The target is a protein-tyrosine phosphatase from Eubacteriales. The site is a mostly helical surface where nonpolar side chains lie beside several acidic ones.

Target sequence: MKKILFVCHGNICRSPMAEYVMKDLVKKTGLEAEFQIASAATSREEIGNPVYPPARRKLAEHGISCEGHAARQLRNRDYEEYDLLIGMDKANLHNMFRICGGDFNNKMHLLLEYAGRPDQEVADPWYTGDFDSTWQDVLEGCEGLLDNLM

The starting design is a 63-residue minibinder: MTVAEMIPTLQRRIAETQDRIAYYEKNYPGDAKIDKKIREDKRLLRFLHKLLAKQLRKQAAMQ

Computed backbone of the complex, before any changes:
């Protein structure tokens, strides 16, 4: 069982998109039993909120439900619980490092590192309005992540 | 799941995906909604082959 936590600022756009894309991907490949997948925020701004409607619609366009999602904040104890903590951008990594008190077991990585695009970020569609680019980045990252773990 | 278990699992998903693509192409030629599903399944198929190739290399290396 590999435990994966996707993290972004609000946990309503990028990290839940990654969570549900990854859940769908492990299901479609027959590997669902090998993974525990979740997401969290570095901030408290959106706690309790569902996936942001444009992100929900983007997932639905590809047949992926995000029903039941409620944004939650990353906790220090998540570091011990999860094998990998995957940030969307460098600000996420900085805040994850701060919240968790370090990264002594080298669990923290950028999503696009797994797509062969180290140092590249998943831009925040809350500000860009570009959910198509976010979808493509998340899909590439999740495929690369699954490939890396297999 | 071991490499020995993963290989047949991936082979089954590949066969299912190939069959679904063939069914859509035969029964819904030119349907724009189904063309999208076919493109998505072709992407999945390429990914499944990549994963299978990796497991086969791991199996060979376990000699």

On the target, the site takes in the stretch from Leu25 to Glu34, a small patch from Glu61 to Gly63, and a helix face from Gln136 to Asn148, followed by Met150 in a loop. The binder meets it with two helices. All structures and binding effects here are predictions from assessing computer-modelled interfaces, not measurements. Each trial mutates the parent, meaning the best design so far, and is compared with it.

## Trial 1: Arg43 to Trp

Arg43, on the binder's second helix, rests against target Leu139 and forms a salt bridge with Glu143. Mutating it to Trp is predicted to diminish binding greatly. The ring contacts target Leu25 and Glu143 but cannot pair with a charge. The binder also loses other contacts, including Glu40's hydrogen bond to target His62 and Lys50's salt bridge to target Asp147. The lost polar interactions probably outweigh the new packing.

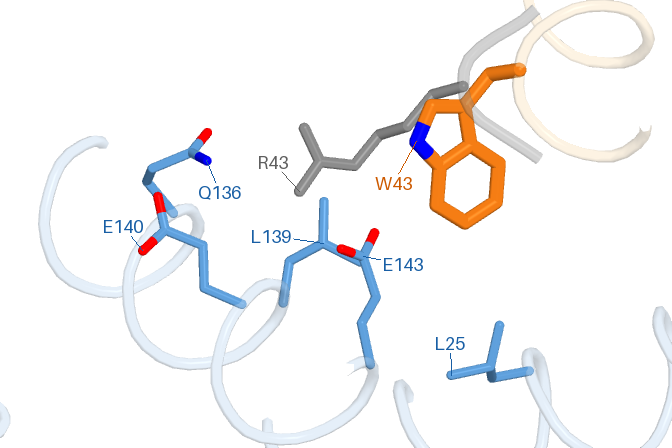
Arg43 to Trp, with the old side chain in gray, the new one in orange, and target Leu25, Leu139, Glu143 and their neighbours in blue. The close-ups each come from a single predicted structure, whose polar contacts are dashed; some don't hold up in repeat predictions, and the text doesn't count them.

## Trial 2: Lys54 to Ser

Further along the second helix, Lys54 hydrogen-bonds to the backbone of target Asp147 and lies against Met150. With Ser here, the design scores below the parent. Ser hydrogen-bonds to Asp147 but does not reach Met150, which binder Leu10 now touches, and binder Lys50 loses its salt bridge. Ser may be too short to span both target residues.

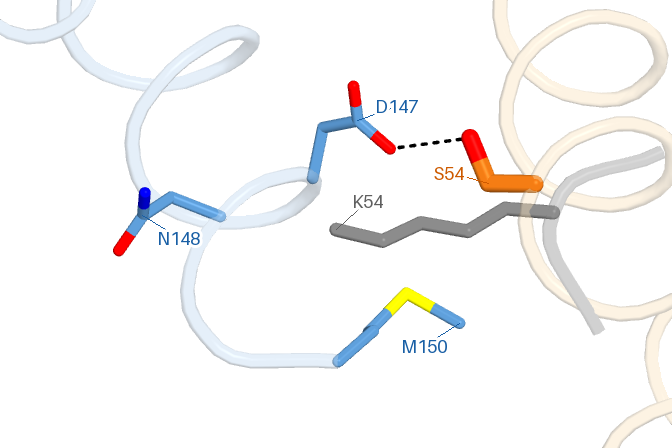
Lys54 to Ser, beside target Asp147, Asn148 and Met150.

## Trial 3: Met1 to Tyr

Met1, in the binder's N-terminal loop, touches target Glu34 and hydrogen-bonds to it through its own backbone. The mutation to Tyr is expected to hurt. Both interactions persist, so the contacts do not explain the result.

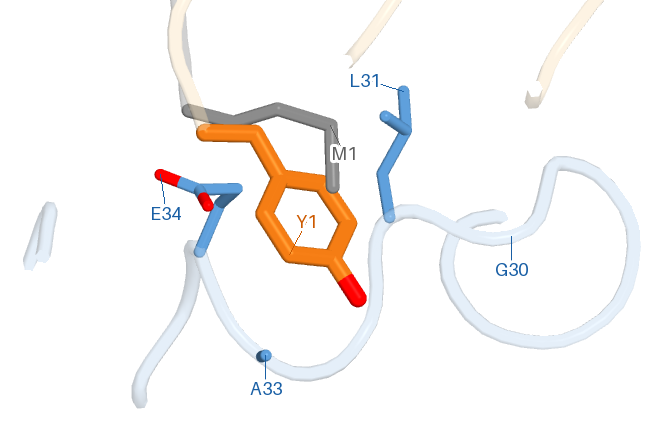
Met1 to Tyr, near target Gly30, Leu31, Ala33 and Glu34.

## Trial 4: Arg43 to Ile

A branched nonpolar side chain replaces the Arg that engages target Leu139 and Glu143. This variant scores far below the parent. Ile makes no lasting contact with the target, and the salt bridge from binder Lys50 disappears again. Together with the Trp result, this suggests that the position needs both reach and positive charge.

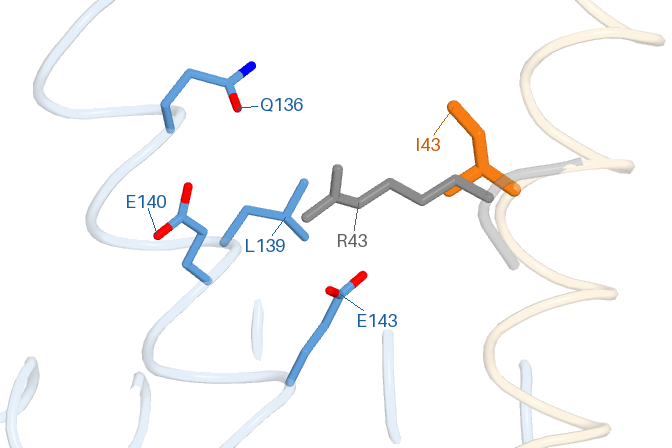
Arg43 to Ile, with target Gln136, Leu139, Glu140 and Glu143.

## Trial 5: Arg13 to Lys

Arg13, on the binder's first helix, touches target Thr29. Exchanging it for Lys is expected to enhance affinity, and this design becomes the parent. Lys keeps the charge and lies along target Lys28, Thr29 and Gly30. Its slimmer tip may fit the end of that target helix better than the broad guanidinium group of Arg.

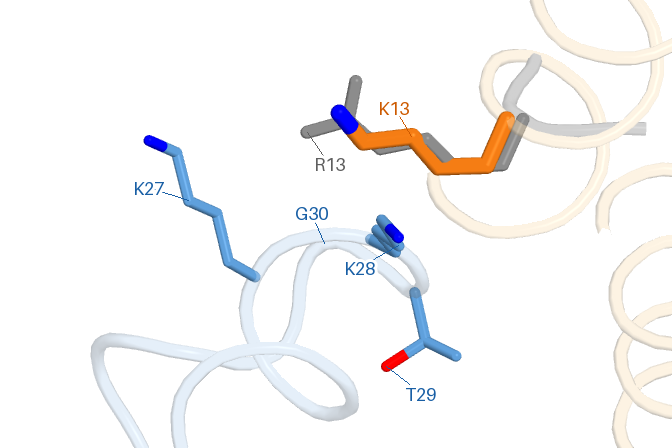
Arg13 to Lys, alongside target Lys27, Lys28, Thr29 and Gly30.

## Trial 6: Glu40 to Asp

Glu40, on the second helix, hydrogen-bonds to target His62. Shortening it to Asp is predicted to boost binding, and the mutation is carried forward. The hydrogen bond remains and no new contact appears. One possible reason for the gain is that the shorter side chain gives up less freedom to make the same bond.

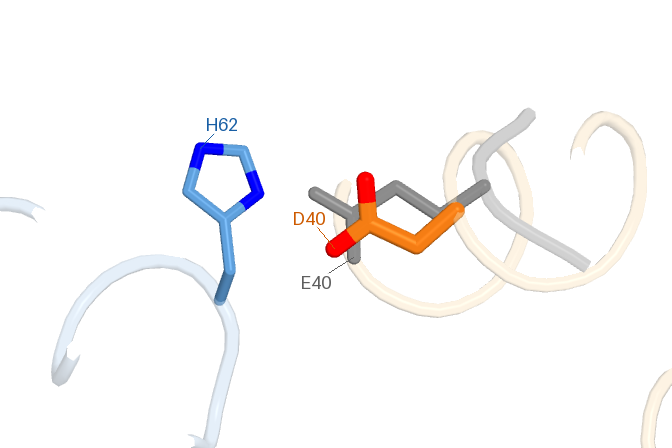
Glu40 to Asp, next to target His62.

## Trial 7: Phe47 to His

Phe47, in the middle of the second helix, sits among target Leu25, Thr29, Glu143 and Leu146. His in its place is expected to reduce affinity. The smaller ring loses Thr29, keeps the other partners and adds a hydrogen bond to the Glu143 backbone. Although nearby binder residues gain contacts, this leucine-lined patch appears to prefer the larger, nonpolar ring.

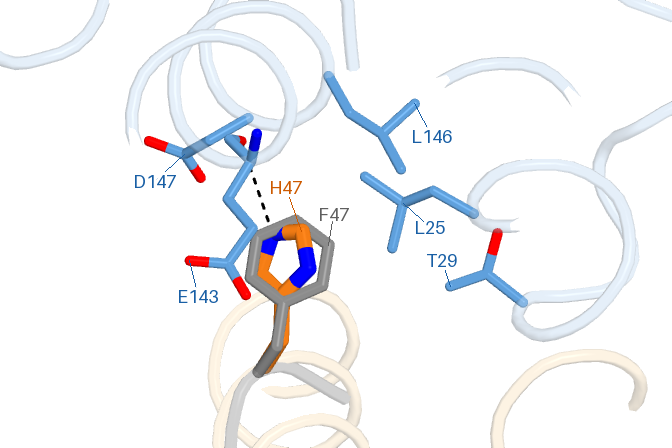
Phe47 to His, among target Leu25, Thr29, Glu143, Leu146 and Asp147.

## Trial 8: Asp40 to Asn and Lys54 to Arg

In the parent, Asp40 hydrogen-bonds to target His62, and Lys54 to the backbone of target Asp147. The two conservative mutations together score below the parent. Both bonds survive, and Arg54 adds a salt bridge to Asp147 and contact with target Met150. Removing the charge at position 40 may cost more than those additions return, but neither mutation is tested alone.

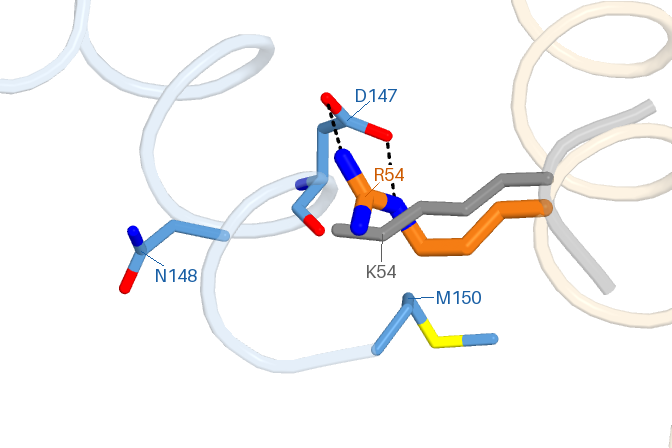
Lys54 to Arg, with target Asp147, Asn148 and Met150.

## Trial 9: Met6 to Ile and Lys36 to Val

Met6, on the first helix, leans on target Met150, while Lys36, on the second, forms a salt bridge with target Glu61 in this parent. The paired change is expected to help, and both mutations pass into the new parent. Ile6 touches target Leu31 as well as Met150, whereas Val36 only grazes Glu61 and His62. Binder Asp40 and Lys54 also settle against His62 and Met150, respectively. Better packing may make up for the lost salt bridge, though the gain cannot be assigned to either mutation.

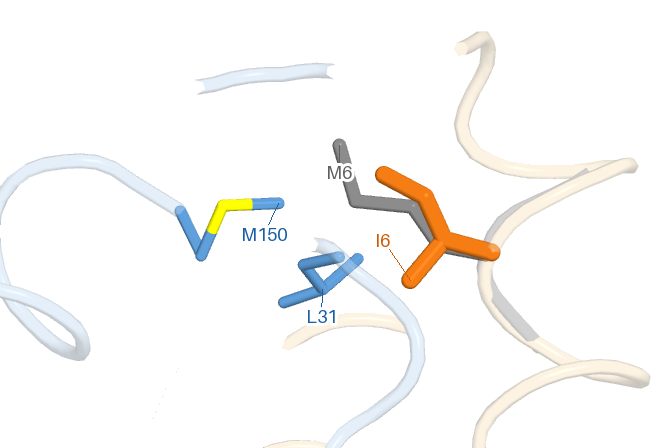
Met6 to Ile, near target Leu31 and Met150.

## Trial 10: Phe47 to Lys

A flexible, charged side chain replaces the ring that contacts target Leu25, Thr29, Glu143 and Leu146. The mutation is predicted to diminish binding. Lys stays against Glu143 and forms a salt bridge with target Asp147, but leaves both leucines and Thr29. As with His, a new polar interaction seems a poor trade for the packing of Phe.

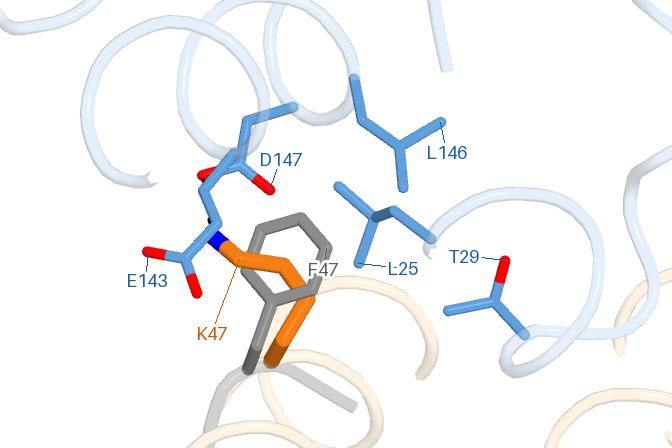
Lys in place of binder Phe47, with target Leu25, Thr29, Glu143, Leu146 and Asp147.

## Trial 11: Leu44 to Phe and Leu51 to Tyr

Both leucines are on the second helix, Leu44 against target Lys28 and Leu51 against target Thr29 and Asp147. Making both aromatic is expected to hurt badly. Phe44 adds target Leu25, and Tyr51 trades Asp147 for Leu31 and Met150. Meanwhile, binder Ile6, Lys13 and Phe47 lose their respective contacts with Met150, Gly30 and Thr29. The two larger rings may keep neighbouring side chains from seating properly.

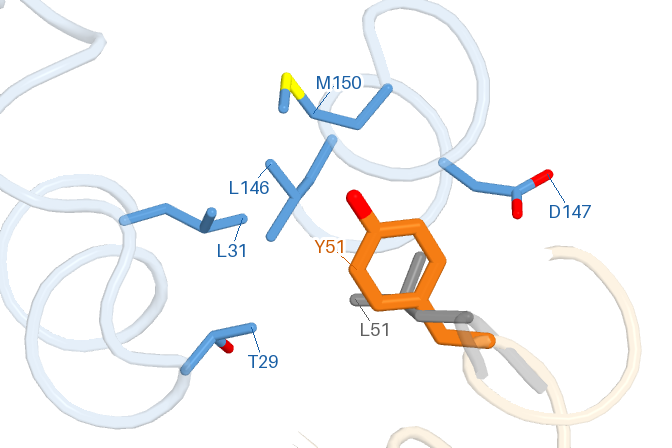
Leu51 to Tyr, among target Thr29, Leu31, Leu146, Asp147 and Met150.

## Trial 12: Gln55 to Tyr

Gln55, late in the second helix, hydrogen-bonds to the backbone of target Met150. The Tyr variant scores about level with the parent and is not kept. Tyr retains the bond and also rests on Met150. Other contacts form, including a salt bridge from binder Lys54 to target Asp147, but binder Ile6 loses its packing and Leu51 leaves target Thr29. The gains and losses plausibly cancel.

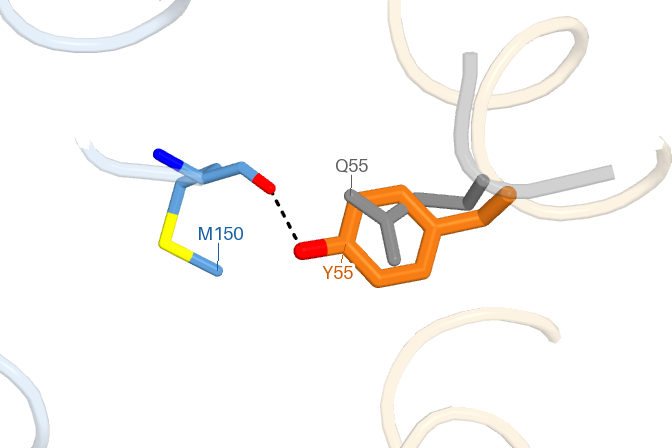
Gln55 to Tyr, beside target Met150.

## Trial 13: Leu44 to Glu and Lys54 to Met

Binder Leu44 touches target Lys28, and binder Lys54 engages Met150 and the Asp147 backbone. Mutating both is expected to reduce affinity sharply. Glu44 still touches Lys28 but brings a negative charge close to target Glu143. Met54 loses the hydrogen bond and only brushes its partners, and binder Ile6 loses its contacts. Charge repulsion and the missing bond could both contribute, in unknown shares.

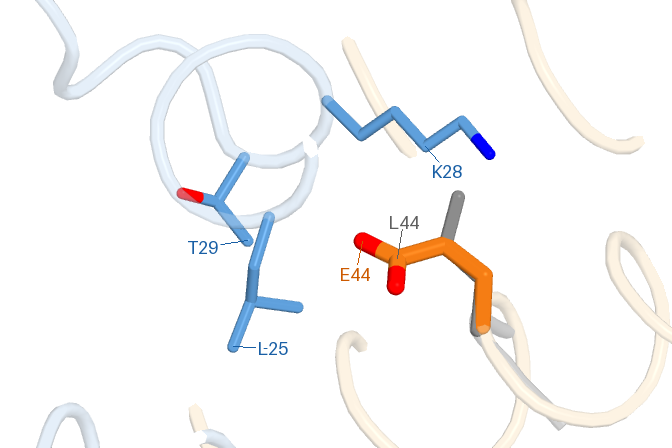
Leu44 to Glu, near target Leu25, Lys28 and Thr29.

## Trial 14: Lys37 to Ile and Leu51 to Glu

On the second helix, Lys37 makes only glancing contact with target Gly63, while Leu51 sits against target Thr29 and Asp147. The double mutant scores far below the parent. It cannot be placed reliably on the target, so its contacts are unknown. An acid at position 51 might be repelled by Asp147, but a role for Ile37 cannot be excluded.

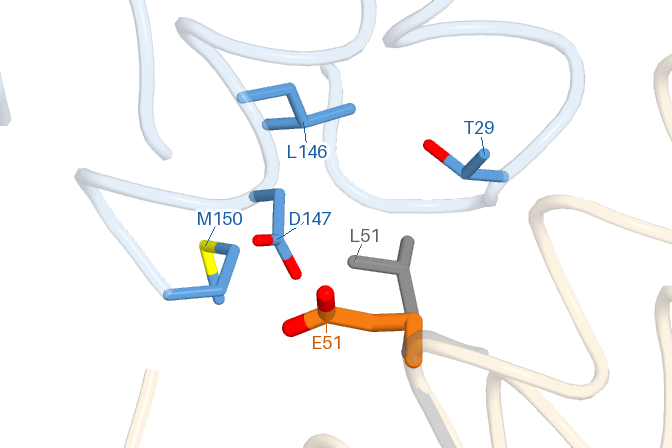
Leu51 to Glu, with the variant overlaid on the parent's pose beside target Thr29, Leu146, Asp147 and Met150.

## Trial 15: Leu44 to Phe

Leu44, the binder's contact with target Lys28, now changes to Phe on its own. This is expected to hurt. The ring reaches target Leu25, Lys28 and Thr29, but binder Phe47 and Leu51 both lose Thr29, and Lys13 loses target Gly30. Phe44 seems to gain contacts at its neighbours' expense. The drop is smaller than in trial 11, suggesting that Tyr51 adds a cost there.

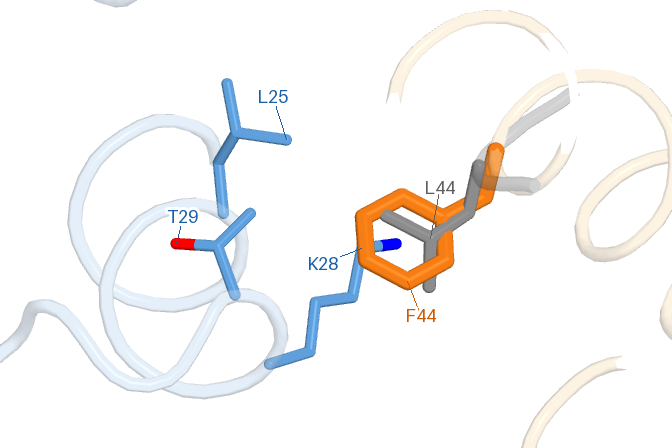
Leu44 to Phe, alongside target Leu25, Lys28 and Thr29.

## Trial 16: Asp40 to Ile

Binder Asp40 both touches target His62 and hydrogen-bonds to it. Replacing it with Ile is predicted to diminish binding. Ile stays against His62, but its side chain cannot hydrogen-bond, which probably accounts for the loss.

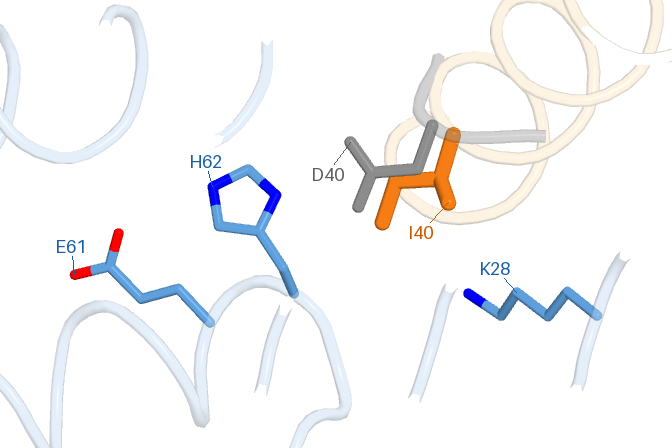
Asp40 to Ile, with target Lys28, Glu61 and His62.

## The resulting design

The best design overall comes from trial 9 and scores far above the start. It carries Met6 to Ile, Arg13 to Lys, Lys36 to Val and Glu40 to Asp.

Final sequence: MTVAEIIPTLQRKIAETQDRIAYYEKNYPGDAKIDVKIRDDKRLLRFLHKLLAKQLRKQAAMQ

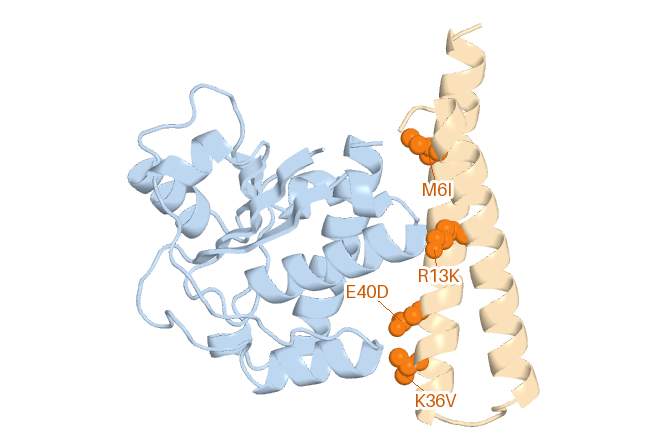
The whole final complex, with the target in pale blue, the binder in pale orange and the side chains that differ from the start as orange spheres.

## What the predictions favor

The binder's second helix carries most of the modelled interface. The predictions favor a long, positive Arg43 opposite target Glu143, a nonpolar Phe47 against target Leu25 and Leu146, and a short, acidic Asp40 hydrogen-bonded to target His62. Leu is preferred at binder positions 44 and 51, though the evidence for 51 comes only from paired mutations. Binder Lys54, which reaches both the Asp147 backbone and Met150 of the target, does better than Ser.

Toward the binder's N-terminus, the predictions favor Lys over Arg at 13 and Met over Tyr at 1. Ile6 and Val36 are supported only as a pair, and position 55 accepts either Gln or Tyr.

The predictions argue against uncharged replacements at 43, polar side chains at 47, a nonpolar one at 40, and aromatic bulk at 44 and probably 51. Acids at 44 or 51, close to the target's Glu143 and Asp147, also look risky, although each is tested only alongside another mutation.